A glutamate on a strand of the target, a bacterial DUF4372 domain-containing protein, sat at the heart of this site, with the nanobody's CDR2 gathered around it. Beside it lay a largely hydrophobic helical surface edged by aspartates, and a glycine-rich loop.

The target sequence: MIMPTKHTHFSESLLGFGGYLLKMINSKRTVDSLWNEYQKDLSRKNYTAKHNFDNFLLTLVFLHSVGAIEERGGGVVKCS

The starting nanobody: QVQLVESGGGVVQPGRSLRLSCAASGFTIKGYAMGWYRQAPGKQRELVASILFLGSKTNYADSVKGRFTISRDNSKNTMYLQMNSLKPEDTAVYYCAKILDIDNPEYNYWGQGTQVTVSS

Backbone model:
């Protein structure tokens, strides 16, 4: 059964945002510093997709679940 | 502004249990590493337990491993420390922390602390 749902659309949105965030995690970043950098990119129109803080956290959880990032010392790092 | 309020401390006999609570405001705990530290008289503050926000990974000091359990309830924005099989050496002031950098605890946000006393 193929059912178009907001889960499918939402998953695609998280993948796009996840790719953006993953590029920004070039060293250990605190959650707050990464969120602030994203807010700057929004205000400068370097990135245009709007996400609230809950979606931002969900995207980090997604990146962690696929093995792209891990939590280190109170921040996040890209897995190598 | 970040606030952390500990509760649940008290005086108990050895072998008994206590459950500490840390109510957080000014931020959502689901996005941050959180921890419990303790400080006994004449000793340095030490990390007792921590819980990561990604994957809910936990870590414990060797002295409490198997007896203490850290947990969180994101819907209540509250972290817990279940302390079982308490010993006199667990006597300390226990502090809740929002962990910014585990290697630099001076950057943590701290609660006021709650006293735990284990004696007969």
């Amino acid at each position: 059964m193929i059912m178009p749902t907001k889960h499918t659309h939402f998953s695609e949105s998280l993948l796009g945002f996840g790719g953006y965030l993953l590029k920004m995690i070039n060293s250990k970043r605190t959650v707050d510093s990464l969120w602030n950098e994203y807010q700057k990119d929004l205000s400068r129109k370097n990135y245009t997709a709007k996400h609230n803080f809950d979606n931002f956290l969900l995207t980090l959880v997604f990146l962690h679940s696929v093995g792209a990032i891990e939590e280190r010392g109170g921040g996040v790092v890209k897995c190598s | 502004q970040v606030q952390l309020v500990e509760s649940g401390g008290g005086v108990v006999q050895p072998g008994r249990s206590l459950r500490l609570s840390c109510a957080a405001s000014g931020f959502t705990i689901k996005g941050y590493a959180m921890g419990w530290y303790r400080q006994a008289p004449g000793k340095q503050r030490e990390l007792v337990a921590s819980i990561l926000f990604l994957g809910s990974k936990t870590n414990y000091a060797d002295s409490v491993k198997g007896r203490f359990t850290i947990s969180r309830d994101n819907s209540k924005n509250t972290m817990y420390l279940q302390m079982n099989s308490l010993k006199p050496e667990d006597t300390a002031v226990y502090y809740c922390a929002k962990i910014l950098d585990i290697d630099n605890p001076e950057y943590n946000y701290w609660g006021q602390g709650t006293q735990v006393t284990v004696s007969s």

Every structure and every effect on binding here was computed rather than measured, so each is at best a plausible estimate. Numbering runs sequentially along each chain and follows no antibody scheme.

In the starting model, binder Leu52, Phe53 and Leu54 surrounded that glutamate, Glu71. CDR1 lay against the target's helices, while CDR3 reached target Lys28 and Gly73. Each trial made substitutions in the parent, the best design up to that point, and was compared with it.

Trial 1, Tyr32→Lys/Phe53→Lys, was predicted to bind far worse. Both binder rings had rested on target Val31, the tyrosine also hydrogen-bonding to target Asp32, and the variant could not be placed reliably. Lysines probably covered this surface poorly, though the trial did not separate their effects.

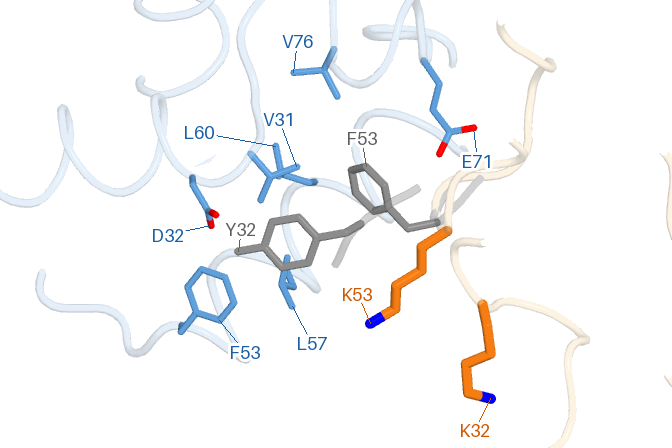
Tyr32→Lys/Phe53→Lys near target Val31, Asp32, Phe53 and Glu71, with old side chains gray, new ones orange and target residues blue. Dashes in these pictures mark polar contacts in a single prediction; the text follows the consensus of the predictions, so the two can differ.

In trial 2, Lys30→Asp/Gly31→Ala was predicted to be deleterious. Binder Lys30 had formed a salt bridge with target Asp54 and leaned on target Leu57; afterwards no convincing pose emerged. Setting one carboxylate against another was a likely cause, although the added methyl at position 31 may have contributed.

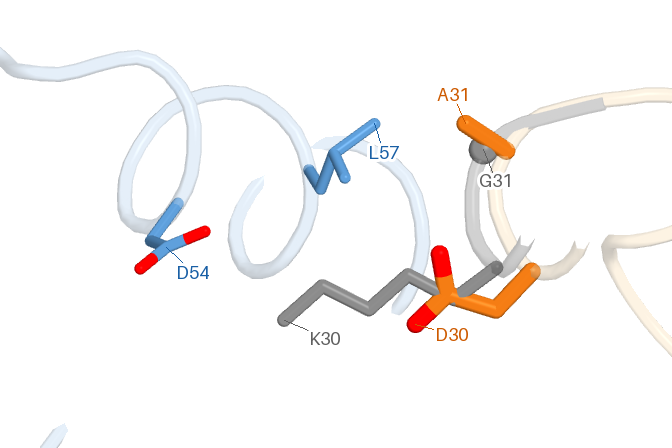
Lys30→Asp/Gly31→Ala beside target Asp54 and Leu57.

Asp101→Arg, in trial 3, was predicted to bind worse. The binder's aspartate had paired with target Lys28, and with arginine there the binding mode became uncertain. The charge reversal presumably turned an attraction into a repulsion.

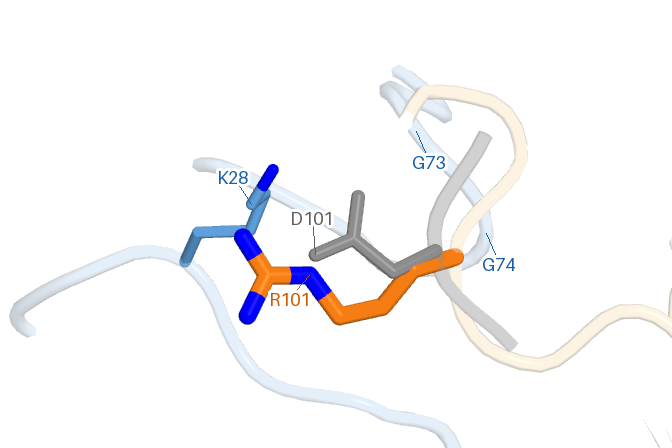
Asp101→Arg with target Lys28, Gly73 and Gly74.

Trial 4, Ile29→Phe/Lys30→Arg, was predicted to bind better and became the parent. Arginine kept the salt bridge to target Asp54, while binder position 29 made no consistent target contact before or after. Elsewhere, binder Asp103 gained a salt bridge to target Lys28, and binder Lys98 lost its pairing with target Asp32. The guanidinium may have met the carboxylate more favorably, or the phenylalanine may have braced CDR1; neither was tested alone.

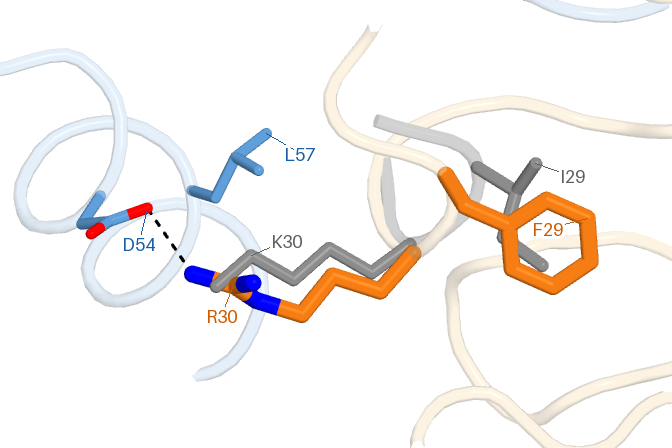
Ile29→Phe/Lys30→Arg near target Asp54 and Leu57.

For Phe53→Ile in trial 5, the prediction was worse binding. The backbone hydrogen bond with target Glu71 survived, but packing against target Val31 and Glu71 was lost. A shorter, β-branched side chain apparently could not span the space that the ring had filled.

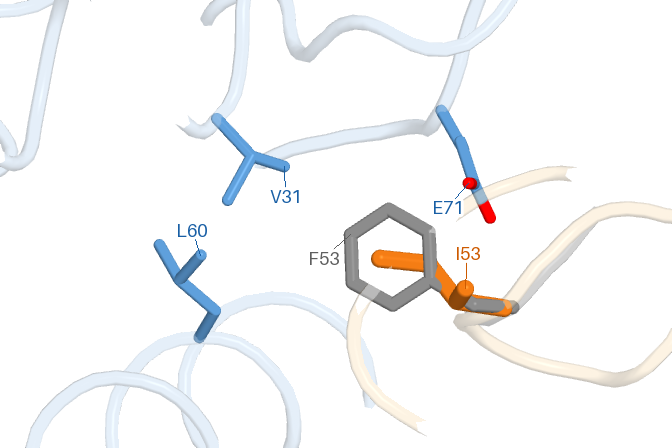
Phe53→Ile among target Val31, Leu60 and Glu71.

Trial 6 combined Thr28→Phe/Leu54→His and was predicted to be strongly deleterious. Binder Thr28 had lain against target Phe53 and Leu57, and binder Leu54 had nestled among target Leu60, Val61, His64 and Glu71. The variant found no dependable pose. A polar imidazole in that mostly hydrophobic pocket could explain this, as could crowding at position 28.

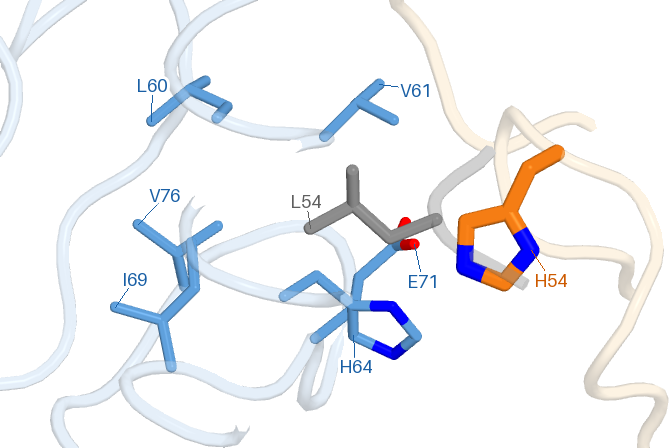
Leu54→His, with the variant laid onto the parent's pose, near target Leu60, Val61, His64 and Glu71.

Phe53→His was predicted to be neutral in trial 7, and the parent was retained. Histidine kept both the packing and the backbone hydrogen bond with target Glu71, though it lost target Val31. Set beside the isoleucine result, this suggested that a flat ring mattered more here than hydrophobicity alone.

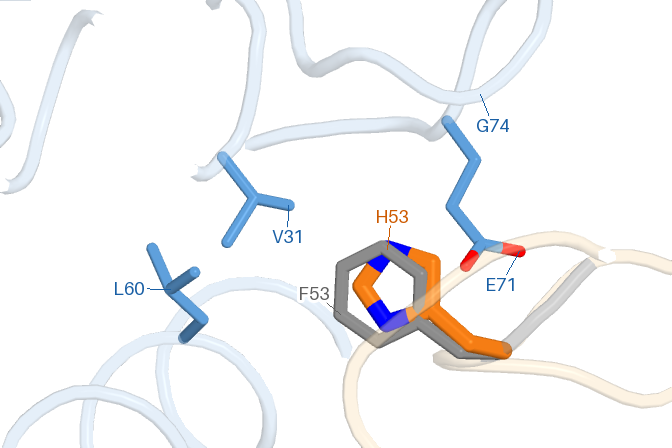
Phe53→His with target Val31, Leu60, Glu71 and Gly74.

In trial 8, Gly31→Tyr/Ala33→Ser was predicted to bind much worse. Binder Gly31 had only grazed target Val31 and Leu57, as binder Ala33 had target Glu71 and Gly74, yet the variant had no well-defined placement. Such light contacts explained little; perhaps the tyrosine lacked room, or CDR1 changed shape.

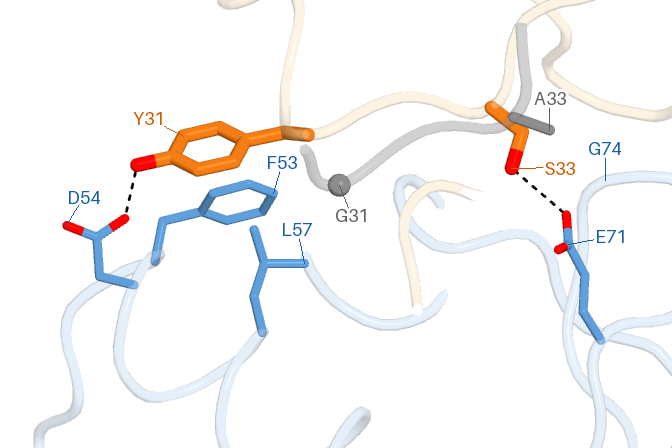
Gly31→Tyr/Ala33→Ser near target Phe53, Asp54, Leu57, Glu71 and Gly74.

Trial 9, Leu100→Asn, was predicted to be beneficial and was carried forward. The leucine had merely brushed target Thr30, Asp32, Gly73 and Gly74, whereas asparagine settled against Thr30, as did the neighboring binder Asp101. An amide probably suited this polar rim better than a loosely held hydrocarbon.

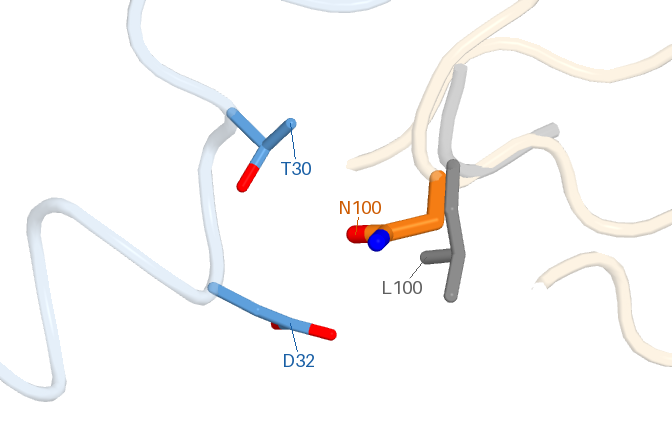
Leu100→Asn beside target Thr30 and Asp32.

With Leu52→Arg, trial 10 was predicted to bind better, and it became the parent. Arginine still lay against target Glu71 and added a hydrogen bond to its backbone, which a leucine side chain cannot offer. That bond, perhaps helped by positive charge near the glutamate, seemed to outweigh the loss of binder Asp101's contact with target Thr30.

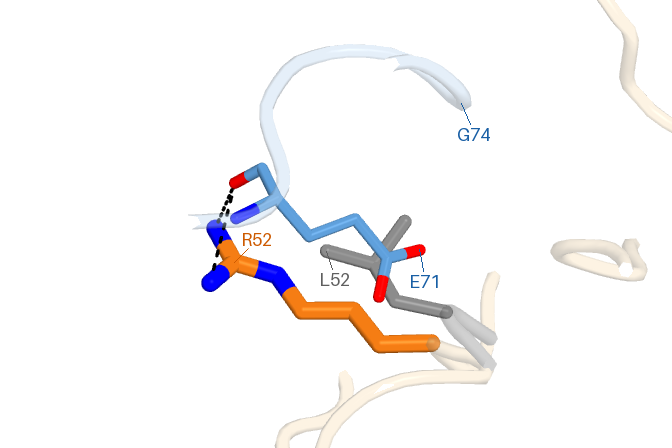
Leu52→Arg with target Glu71 and Gly74.

Tyr107→Asp, in trial 11, was predicted to be neutral and was not kept. Neither side chain engaged the target consistently. A backbone hydrogen bond appeared between binder Leu54 and target His64, without evident benefit.

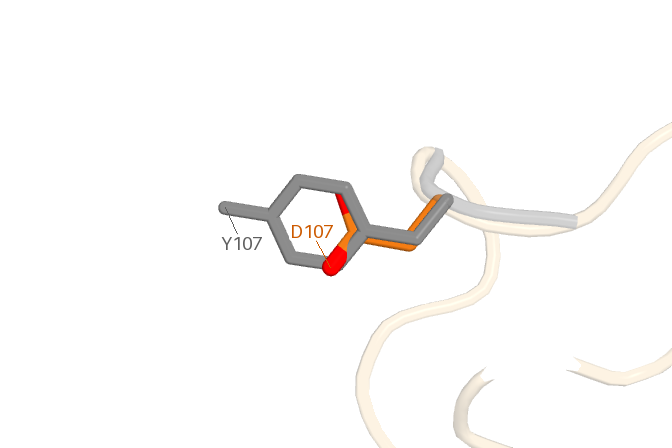
Tyr107→Asp, with no target residue close enough to be drawn.

Trial 12 introduced Phe53→Gln, which was predicted to bind far worse. The ring had bridged target Val31 and Glu71, and without it the complex could not be modelled with confidence. Since polar histidine had been tolerated, the likelier fault was trading a rigid aromatic face for a flexible chain.

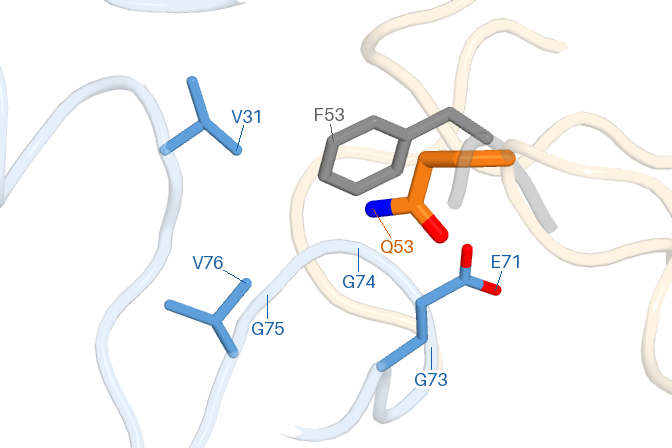
Phe53→Gln near target Val31, Glu71 and Gly73 through Val76.

In trial 13, Ile99→Asn was predicted to be deleterious. The isoleucine had made glancing contact with target Gly73 and Gly74, and asparagine retained only that with Gly74. So small a change hardly explained the result; the isoleucine may have supported CDR3 from within.

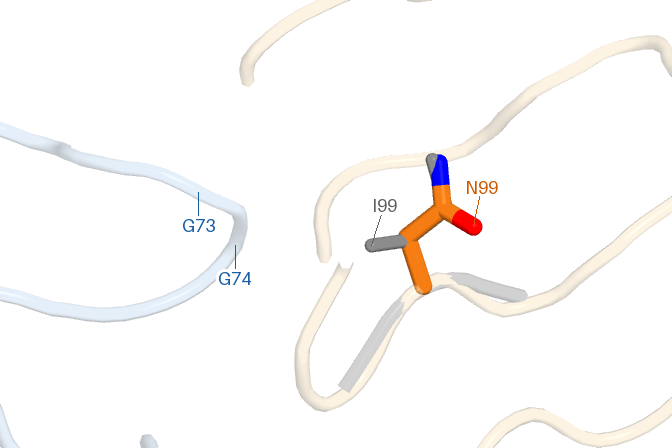
Ile99→Asn beside target Gly73 and Gly74.

Trial 14 made Tyr32→Lys alone, and much worse binding was predicted. The tyrosine had covered target Val31, Asp32 and Phe53 while hydrogen-bonding to Asp32, and the variant had no trustworthy pose. A positive charge near that aspartate was apparently no replacement for the ring and its hydroxyl.

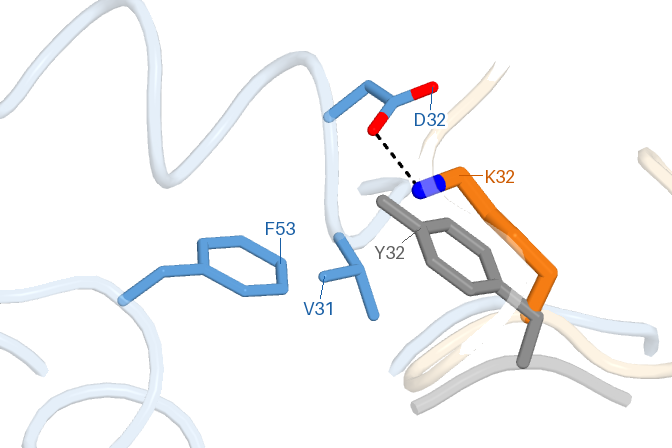
Tyr32→Lys with target Val31, Asp32 and Phe53.

Ile102→Leu/Tyr107→Asp left predicted binding about the same in trial 15, so the parent stood. Leucine preserved the packing and the backbone-to-backbone hydrogen bond with target Gly73, position 107 remained disengaged, and binder Asp101 regained contact with target Thr30. A main-chain interaction would be expected to tolerate so conservative a swap.

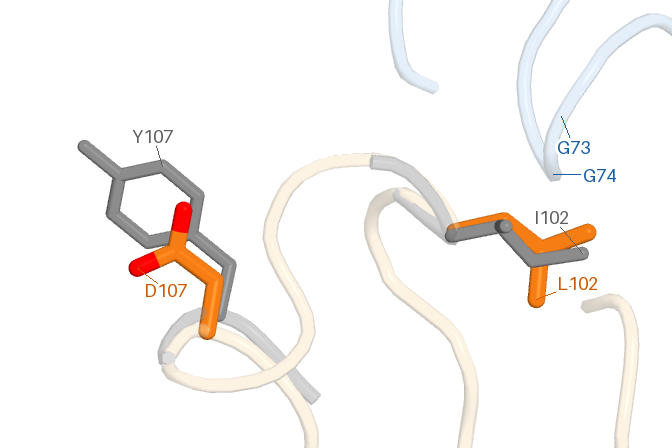
Ile102→Leu/Tyr107→Asp with target Gly73 and Gly74.

Trial 16, Leu54→Gly/Ile99→Gln, was predicted to be strongly deleterious. Glycine removed the side chain that had sat against target Leu60, Val61 and His64, and no clear binding mode remained. An emptied pocket was a plausible cause, but binder position 99, near target Gly73 and Gly74, had already appeared sensitive on its own.

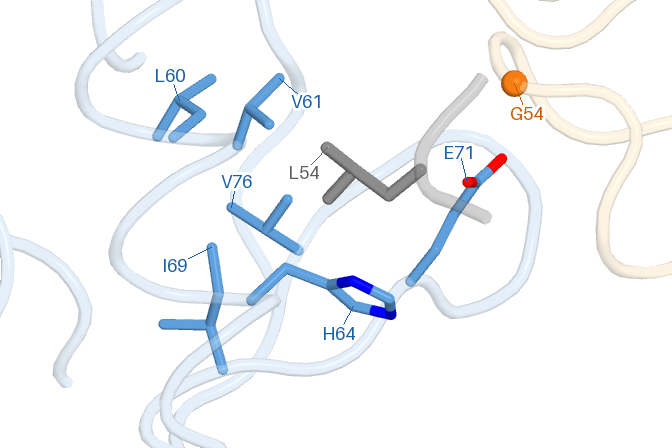
Leu54→Gly, with the variant superposed on the parent's pose, near target Leu60, Val61, His64 and Glu71.

In trial 17, Leu54→His/Asp103→Arg was predicted to bind far worse. The substitutions took the leucine from its pocket and reversed a charge that had paired with target Lys28, leaving the nanobody's position unresolved. Either could have been responsible, since histidine at 54 was never tried alone.

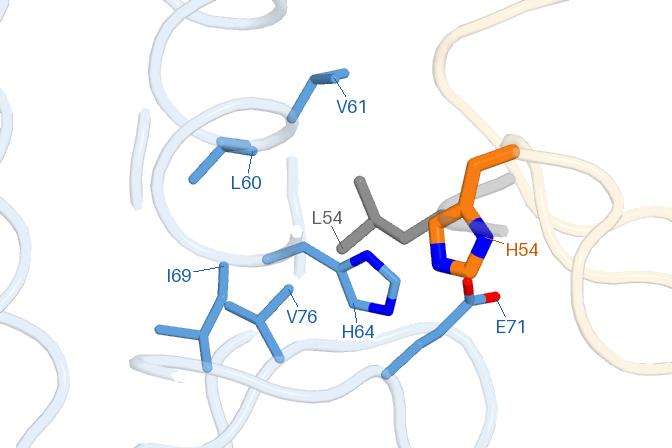
Leu54→His, with the variant laid onto the parent's pose, among target Leu60, Val61, His64, Ile69 and Glu71.

For Leu54→Ile, in trial 18, worse binding was predicted. Isoleucine kept the contact with target His64 and the backbone hydrogen bond with target Glu71, but no longer pressed against Leu60, Val61 or Glu71. Because the two side chains are isomers, the pocket appeared to select for shape, favoring a branch farther from the backbone.

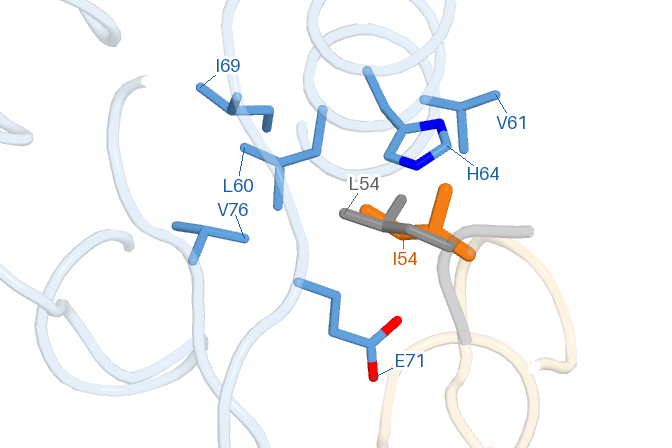
Leu54→Ile among target Leu60, Val61, His64 and Glu71.

Trial 19, Asn100→Glu, was predicted to be deleterious. In this parent the asparagine only skimmed target Thr30, Asp32 and the glycine-rich loop, whereas glutamate brought a negative charge close to Asp32. Repulsion probably dominated, even though binder Lys98 recovered its salt bridge to that aspartate.

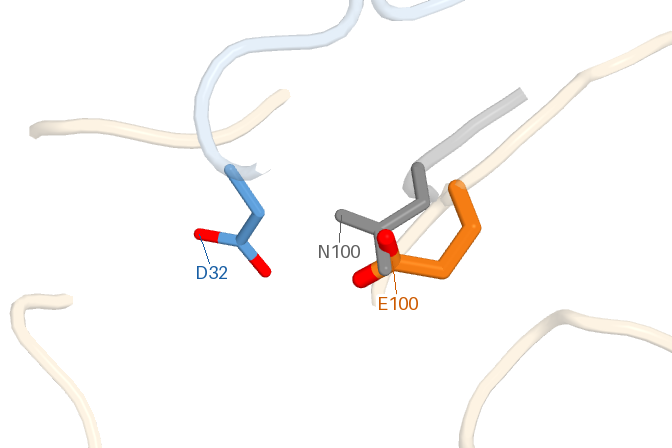
Asn100→Glu beside target Asp32.

The best design overall came from trial 10. It carried Ile29→Phe/Lys30→Arg/Leu52→Arg/Leu100→Asn, had a confidently modelled interface, and was predicted to bind far better than the starting nanobody.

Its sequence: QVQLVESGGGVVQPGRSLRLSCAASGFTFRGYAMGWYRQAPGKQRELVASIRFLGSKTNYADSVKGRFTISRDNSKNTMYLQMNSLKPEDTAVYYCAKINDIDNPEYNYWGQGTQVTVSS

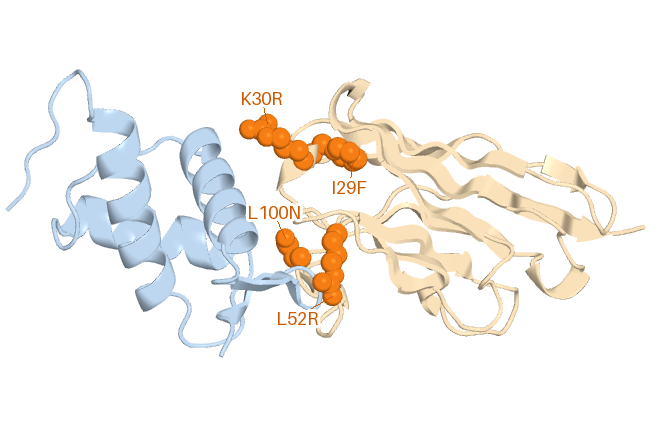
The whole final complex, with the target pale blue, the binder pale orange and the side chains that differ from the start as orange spheres.

The predictions favored a binder built around three closely fitted side chains. Position 54 did best with leucine, reaching target Leu60, Val61 and His64, where even isoleucine fell short. Position 53 called for a ring against target Glu71, either phenylalanine or histidine. Position 32 favored tyrosine over lysine, to cover target Val31 and Phe53 and hydrogen-bond to target Asp32.

Around that core, they favored complementary polar groups: a positive residue at binder position 30 for target Asp54, arginine at 52 for the backbone of target Glu71, aspartates at 101 and 103 for target Lys28, and a neutral amide at 100. Binder position 102 held target Gly73 through its main chain and accepted isoleucine or leucine, while 107 appeared to matter little. The predictions argued against reversing those charges, placing an acid near target Asp32, or making binder Ile99 polar. On the weaker evidence of paired substitutions, they also favored keeping binder positions 28, 31 and 33 small.